The target is a serine protease from Paenibacillus, one of the enzymes that cut proteins using a reactive serine; the sequence used here may be only one domain of it. The binder is a nanobody, a small single-domain antibody that reaches its target mainly through three loops, CDR1, CDR2 and CDR3. No laboratory measurements lie behind what follows: the structures and the verdicts on binding alike are computed predictions.

Target sequence: MSYFAITQDSRITDAVHLLGDAQMIKKILEQDIIGKRDEILHFDVKPNPGNEYMDYIESHLPIISNRLKQLWLRYDPKLFFKPVILLDQTVMRQEMYWLLIPDLIDCLASASAFHKNGTVKHLVLDRQKIGNCKVFKVAGLIERMIVIRLDVVESMLRRGFTGFQLCKVEMENG

Starting nanobody: QVQLQESGGGLVQAGGSLRLSCAASGNTSILDLMGWYRQAPGKEREFVAAILRSGSANYADSVKGRFTISRDNAKNTVYLQMNSLKPEDTAVYYCASPDLGYWGQGTQVTVSS

Predicted structure:
């Protein structure tokens, strides 16, 4: 079984950009960890007439469209999401998105390599430690690394979801 | 809302041992990845060791086999056991939650030849 790291598609230059400061982002991340799960988040967006509202946005936090959330829940009903309202007040546009709060999985393989500053240089995951997880975050990295299983990827591609890039992840032990 | 406090630094002769401690206080339930970093004069800060709440640990190549990171989750404390110390281990050692951006003030380790 293959696994893929998902990131926002950098080729989409008019991707909607969420406004927020470092303290706001840090508070949201800390709240996610402690399980304060019923809060609705609000973000203003940077005004741009060409703003594209894609299915996967990761400028500060990994937020996904409602249709992508519904697909991921079909594959993993235990996934948890917080509602996010995006506001473009210059054109009075409001869009519902969902913040992915993934399980944190201790699945780094010993073959992984790191730069001197601790960031990942070469990522290798241990397939046995992943188990049956389909959408998850890799524990032990400074960087946010969200990984999805091949069956979920294939479904996303067949259904024409947009806004993401995929990189196959090297696996060890199967 | 997390504070990290290092202790246990000092002066030691080459070949000796030292144990560093890092006490976490505040909202410690958010801490999973914890680590030690070091910075020698005139050099960039570098990774030494890291440990997850699960006990899974990884090390920089320069310290493998000599240093051991451990943690006591009940005490919210992370340790770095440093054995077979060399003069090139001389640095300020920082405790960190690097993914969340929390850093301690640092503790000096000096290894004399």
């Amino acid at each position: 079984m293959s696994y893929f790291a998902i990131t926002q598609d950098s080729r989409i230059t008019d991707a909607v950009h969420l406004l927020g400061d470092a303290q706001m982002i840090k508070k949201i991340l800390e709240q996610d960890i402690i399980g304060k799960r019923d809060e609705i988040l609000h973000f203003d967006v940077k005004p741009n007439p060409g703003n594209e509202y894609m299915d996967y946005i990761e400028s500060h936090l990994p937020i996904i469209s409602n249709r992508l959330k519904q697909l991921w829940l079909r594959y993993d009903p235990k996934l948890f999401f917080k509602p996010v309202i995006l506001l473009d007040q210059t054109v009075m546009r409001q869009e519902m998105y969902w913040l992915l709060i993934p399980d944190l999985i201790d699945c780094l393989a010993s073959a992984s390599a790191f730069h001197k500053n601790g960031t990942v240089k070469h990522l290798v995951l241990d397939r046995q430690k992943i188990g049956n997880c389909k959408v998850f975050k890799v524990a032990g990295l400074i960087e946010r690394m969200i990984v999805i299983r091949l069956d979920v990827v294939e479904s996303m591609l067949r259904r024409g979801f947009t806004g993401f890039q995929l990189c196959k992840v090297e696996m060890e032990n199967g | 809302q997390v504070q990290l406090q290092e202790s246990g630094g000092g002066l030691v002769q080459a070949g000796g041992s030292l144990r560093l401690s890092c006490a976490a206080s505040g909202n410690t339930s958010i801490l999973d990845l914890m680590g030690w970093y070091r910075q020698a004069p005139g050099k960039e800060r570098e990774f030494v060791a890291a440990i997850l709440r699960s006990g899974s640990a990884n090390y920089a190549d320069s310290v493998k086999g000599r240093f051991t990171i451990s943690r006591d989750n009940a005490k919210n404390t992370v340790y770095l056991q440093m054995n077979s110390l060399k003069p090139e281990d001389t640095a300020v050692y920082y405790c960190a939650s690097p993914d969340l951006g929390y850093w301690g003030q640092g503790t000096q380790v000096t290894v004399s030849s």

Residues are numbered straight along each chain, not by an antibody numbering scheme.

The site on the target combines one face of a helix (Lys26, Glu30, Ile33) with nearby loops: Ile34, then Leu104 to Leu108, Phe114 to Gly118, and Ala139 to Ile142. Much of it is greasy or glycine-rich, with acidic spots at Glu30 and Asp106.

In the starting model, the binder's CDR1 places Ile30 against the target's Glu30 and Ile33, Asp32 against Leu104, and Leu33 against Gly140. In CDR2, Leu52 touches Asp106, Ala139 and Gly140, while Ser54 and Ser56 both hydrogen-bond to Asp106. In CDR3, Pro98 meets Ile142, and Tyr102 lies along Lys26 and hydrogen-bonds to Glu30. Framework residue Phe47 covers Gly118 and pairs backbone to backbone with Lys116.

Each design below carries one mutation and is compared with the incumbent, the best design up to that point. The starting nanobody is the first incumbent.

### Serine 56 to alanine

What happens when CDR2 loses the hydroxyl at position 56? The mutation is predicted to be strongly deleterious, and the incumbent stays. Ser56 hydrogen-bonds to the target's Asp106. Alanine cannot make that bond through its side chain, and the model no longer finds a trustworthy placement on the target. The lost polar contact with an acidic residue is a likely reason.

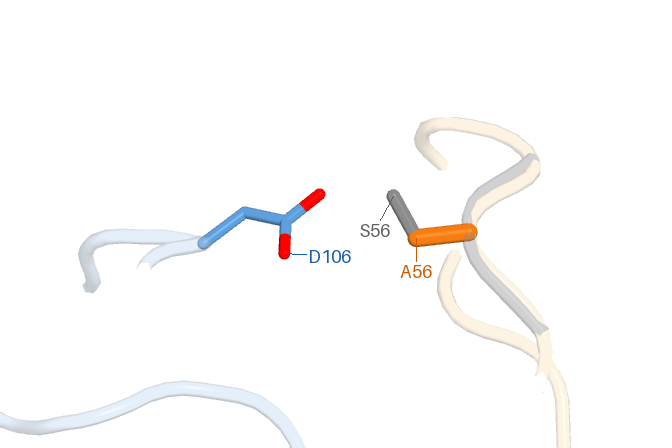
Serine 56 to alanine beside the target's Asp106, with the old side chain gray, the new one orange and the target blue; the variant is laid onto the earlier design's pose. Here and below, any dashes link polar atoms that lie close in one sampled model; the text counts only contacts that most of the models share.

### Leucine 100 to tyrosine

Can CDR3 take a larger, aromatic side chain at position 100? This design underperforms the incumbent in silico by a wide margin and is dropped. Leu100 makes only slight contact with the target's Lys26, yet with tyrosine the binding pose becomes unreliable. The added bulk may be hard to fit, but the contacts alone don't explain so large a drop.

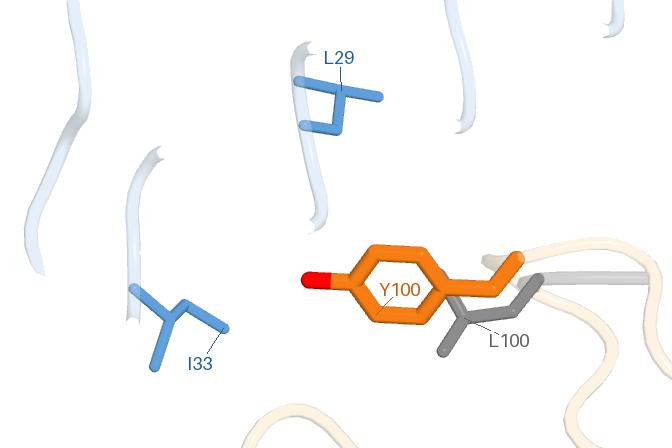
Leucine 100 to tyrosine, shown with the target's Leu29 and Ile33.

### Leucine 33 to isoleucine

Does it matter how a greasy side chain is branched at position 33 in CDR1? According to the prediction, very much: isoleucine is strongly deleterious, and leucine is kept. Leu33 rests against the target's Gly140, and its replacement leaves the model without a dependable pose. The two side chains are equally large and equally greasy, so shape is the likeliest difference, though the contacts don't show how it acts.

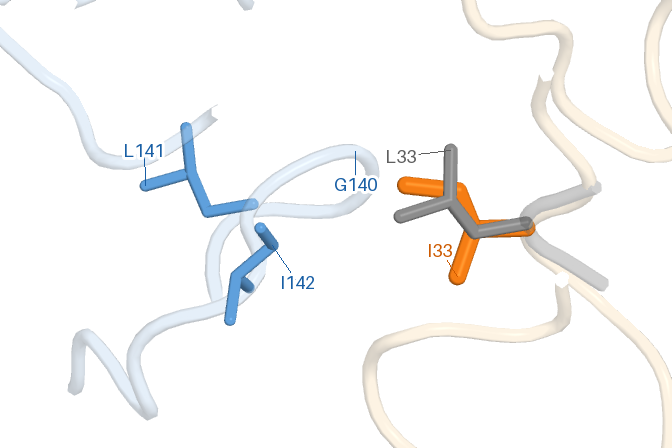
Leucine 33 to isoleucine, near the target's Gly140, Leu141 and Ile142.

### Aspartate 32 to valine

Would a greasy residue serve better than a charged one beside the target's Leu104? Not in the model, where valine falls far behind and the incumbent holds. Asp32 touches Leu104, which might seem to invite a greasy partner, but the valine design has no pose the model can stand behind. The loss of aspartate's negative charge may matter, although no recorded contact shows what that charge does.

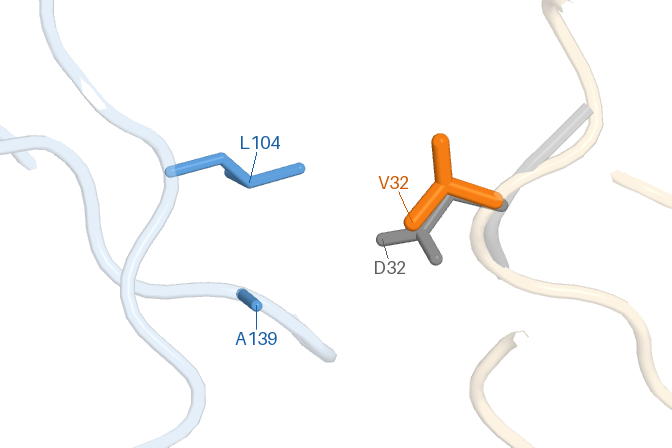
Aspartate 32 to valine, laid onto the earlier design's pose, with the target's Leu104 and Ala139.

### Serine 56 to phenylalanine

If alanine is too little at position 56, what about a large aromatic ring? Phenylalanine is also predicted to be strongly deleterious, so serine remains. The hydrogen bond from Ser56 to the target's Asp106 is again given up, and again the pose can't be trusted. Like alanine, phenylalanine has no polar group to offer the acidic residue, which probably counts for more than the size of the side chain.

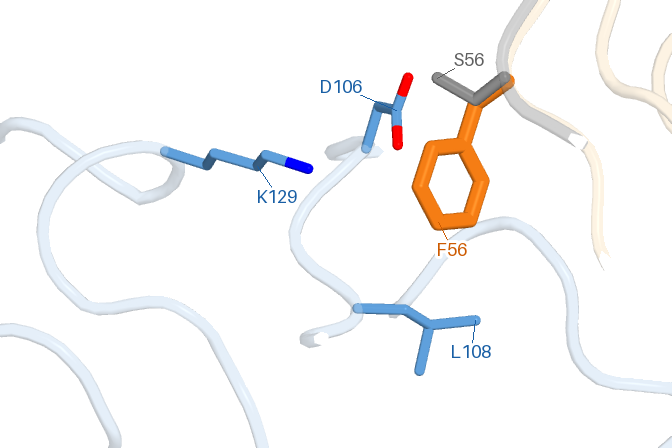
Serine 56 to phenylalanine, with the target's Asp106, Leu108 and Lys129.

### Leucine 52 to alanine

How much of the side chain at position 52 in CDR2 is needed? Cutting it back to alanine sends the design far below the incumbent in silico, and the mutation is not kept. Leu52 spans the target's Asp106, Ala139 and Gly140. With alanine, the model loses its confident placement, probably because so small a side chain cannot fill the same space.

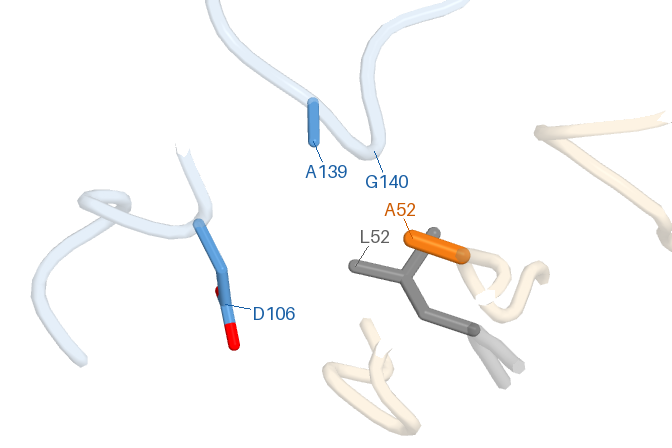
Leucine 52 to alanine at the target's Asp106, Ala139 and Gly140.

### Serine 29 to arginine

Could a long, positively charged side chain reach for more contact from position 29 in CDR1? The prediction is strongly deleterious, and the incumbent is unchanged. Ser29 has only a light touch on the target's Ile33, and arginine yields no reliable pose in which to look for new contacts. A bulky charged group is a poor match for a greasy neighbor, which may be part of the reason.

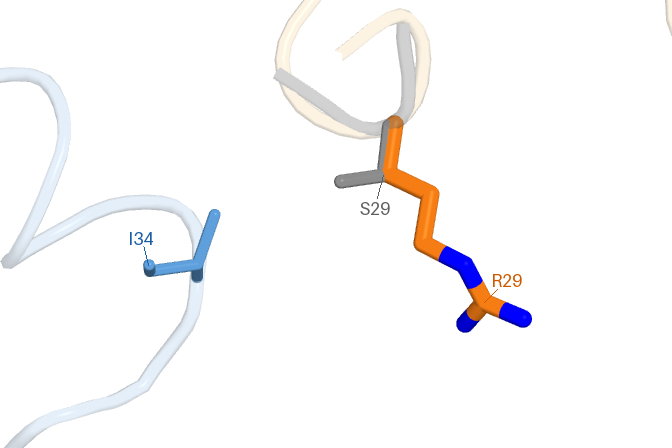
Serine 29 to arginine, laid onto the earlier design's pose, near the target's Ile34.

### Leucine 33 to tyrosine

What if position 33 carries an aromatic ring with a hydroxyl? Tyrosine is predicted to be beneficial, and this design becomes the new incumbent. Leu33 meets only the target's Gly140, whereas Tyr33 keeps that contact and adds Leu141. The larger side chain likely helps by covering more of this loop.

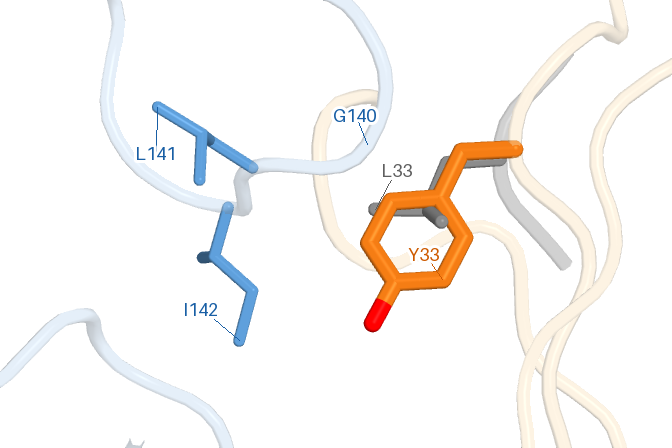
Leucine 33 to tyrosine against the target's Gly140, Leu141 and Ile142.

### Asparagine 27 to valine

Does a greasy residue help at position 27, on the edge of CDR1? It is predicted to be deleterious, though the drop is milder than the collapses above, and Asn27 stays. Asparagine just grazes the target's Ile34, and valine holds no lasting contact at all. Losing so small a touch hardly accounts for the result, and greasy valine near greasy isoleucine might have been expected to do better.

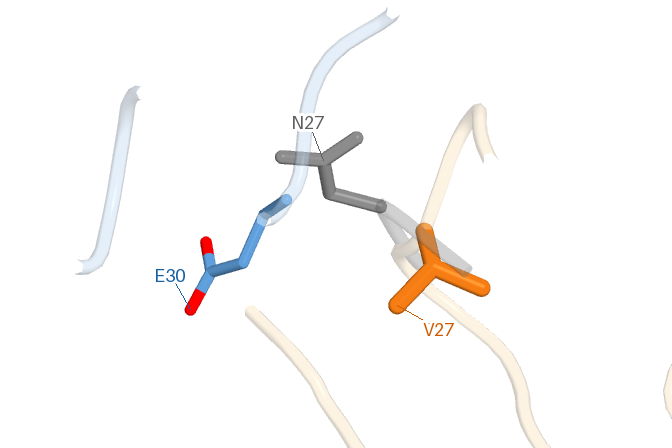
Asparagine 27 to valine, with the old binder laid onto the new pose and the target's Glu30 drawn.

### Aspartate 32 to phenylalanine

Valine fails at position 32, but would a broad aromatic ring do better? Phenylalanine is predicted to be strongly deleterious too, and aspartate is retained. The contact between Asp32 and the target's Leu104 gives way to a pose with no confidence behind it. Both replacements remove the negative charge, so the charge may be what matters, though the contacts cannot confirm it.

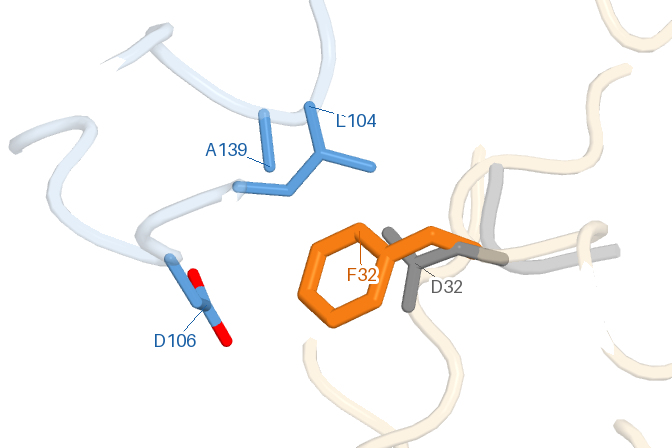
Aspartate 32 to phenylalanine, with the target's Leu104, Asp106 and Ala139.

### Leucine 52 to isoleucine

Can position 52 accept a side chain of the same size but a different shape? Yes: isoleucine outperforms the incumbent in silico and is carried forward alongside Tyr33. Ile52 keeps the target's Asp106 and Ala139 but gives up Gly140, while Tyr33 now reaches Ile142 as well. The branched side chain may simply fit better here, leaving Tyr33 better placed.

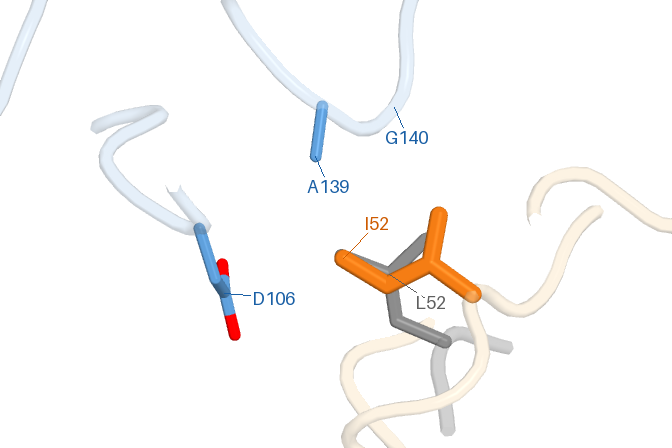
Leucine 52 to isoleucine over the target's Asp106, Ala139 and Gly140.

### Tyrosine 33 to phenylalanine

Is the ring at position 33 enough without its hydroxyl? The model says no: phenylalanine is strongly deleterious, and Tyr33 stays. Tyr33 touches the target's Gly140, Leu141 and Ile142, and without the hydroxyl the pose is no longer dependable. That group may have a polar role, but no hydrogen bond to the target is recorded for it, so the cause stays open.

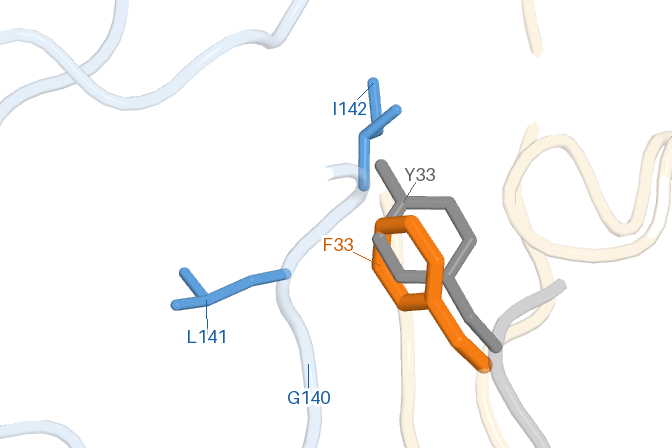
Tyrosine 33 to phenylalanine at the target's Gly140, Leu141 and Ile142.

### Isoleucine 30 to valine

What does trimming one carbon from Ile30 in CDR1 do? Very little: the mutation is predicted to be neutral, and the incumbent keeps its isoleucine. Valine still touches the target's Glu30 and Ile33, as expected of a slightly smaller greasy side chain. A hydrogen bond from the backbone of the binder's Gln1 to Glu30 disappears, with no clear cost.

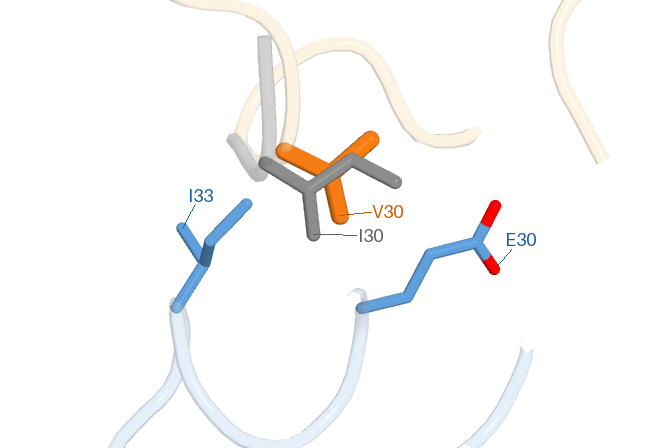
Isoleucine 30 to valine beside the target's Glu30 and Ile33.

### Asparagine 58 to tyrosine

Can position 58, at the end of CDR2, do more than brush the target? With tyrosine it is predicted to be beneficial, and the design replaces the incumbent. Asn58 only skims the target's Leu108 and Phe114, while Tyr58 settles firmly against Leu108 and Gly140. A large aromatic side chain probably suits this greasy, glycine-containing surface better than a small polar one.

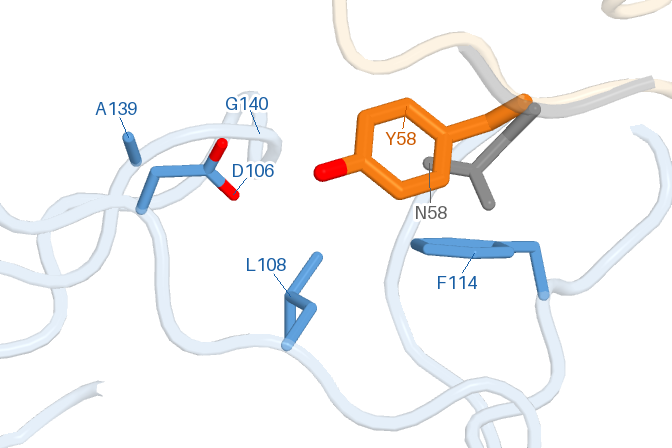
Asparagine 58 to tyrosine among the target's Asp106, Leu108, Phe114, Ala139 and Gly140.

### Tyrosine 58 to glutamine

Would a flexible polar side chain do the same job at position 58? Glutamine underperforms Tyr58 in silico, so the incumbent stands. Gln58 trades the target's Leu108 and Gly140 for Phe114, and Ile52 gains contact with Ala139. That gain doesn't make up for the change, perhaps because glutamine lacks the broad aromatic face of tyrosine.

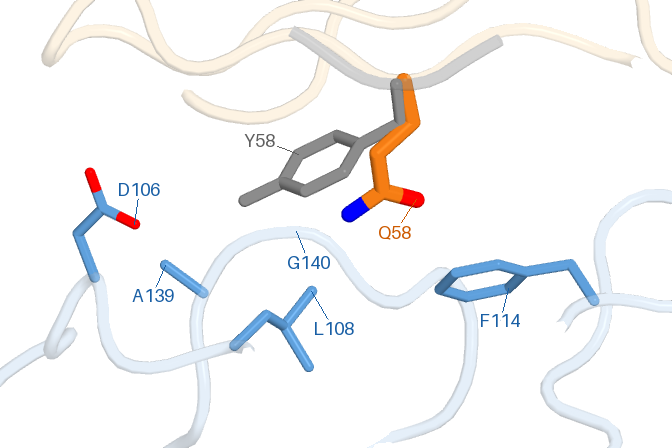
Tyrosine 58 to glutamine, with the target's Asp106, Leu108, Phe114, Ala139 and Gly140.

### The overall best

The best design is the one completed by asparagine 58 to tyrosine, which also carries leucine 33 to tyrosine and leucine 52 to isoleucine. It ranks far above the starting nanobody, and its predicted interface is confident.

Final nanobody: QVQLQESGGGLVQAGGSLRLSCAASGNTSILDYMGWYRQAPGKEREFVAAIIRSGSAYYADSVKGRFTISRDNAKNTVYLQMNSLKPEDTAVYYCASPDLGYWGQGTQVTVSS

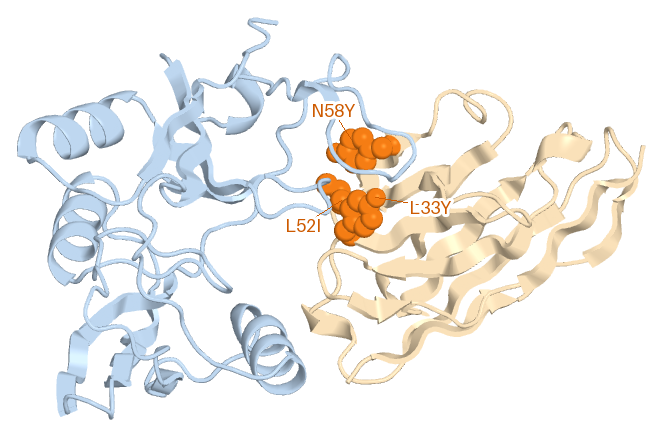
The whole final complex, with the target pale blue, the binder pale orange, and the side chains that differ from the start as orange spheres.

### What this target wants from a binder

The predictions favor large side chains over the target's loop from Ala139 to Ile142. At position 33, tyrosine does best and leucine is workable, while isoleucine and phenylalanine are strongly disfavored; neither greasiness nor an aromatic ring is enough by itself. Position 52 wants a mid-sized greasy residue, isoleucine ahead of leucine, and not alanine. Position 58 favors tyrosine over both asparagine and glutamine.

Polar residues matter as well. Ser56 is best left to hydrogen-bond with the target's Asp106, since both replacements without a polar group fail badly. Asp32 is also best kept, as valine and phenylalanine both fail, though the reason is less certain.

Position 30 needs a greasy side chain but tolerates isoleucine or valine. At the edges, the predictions advise against arginine at 29, tyrosine at 100 and valine at 27; light contact there doesn't mean freedom to change. Phe47, Ser54, Pro98 and Tyr102 also contribute contacts in the final model, but none was varied, so keeping them is the cautious choice rather than a tested lesson.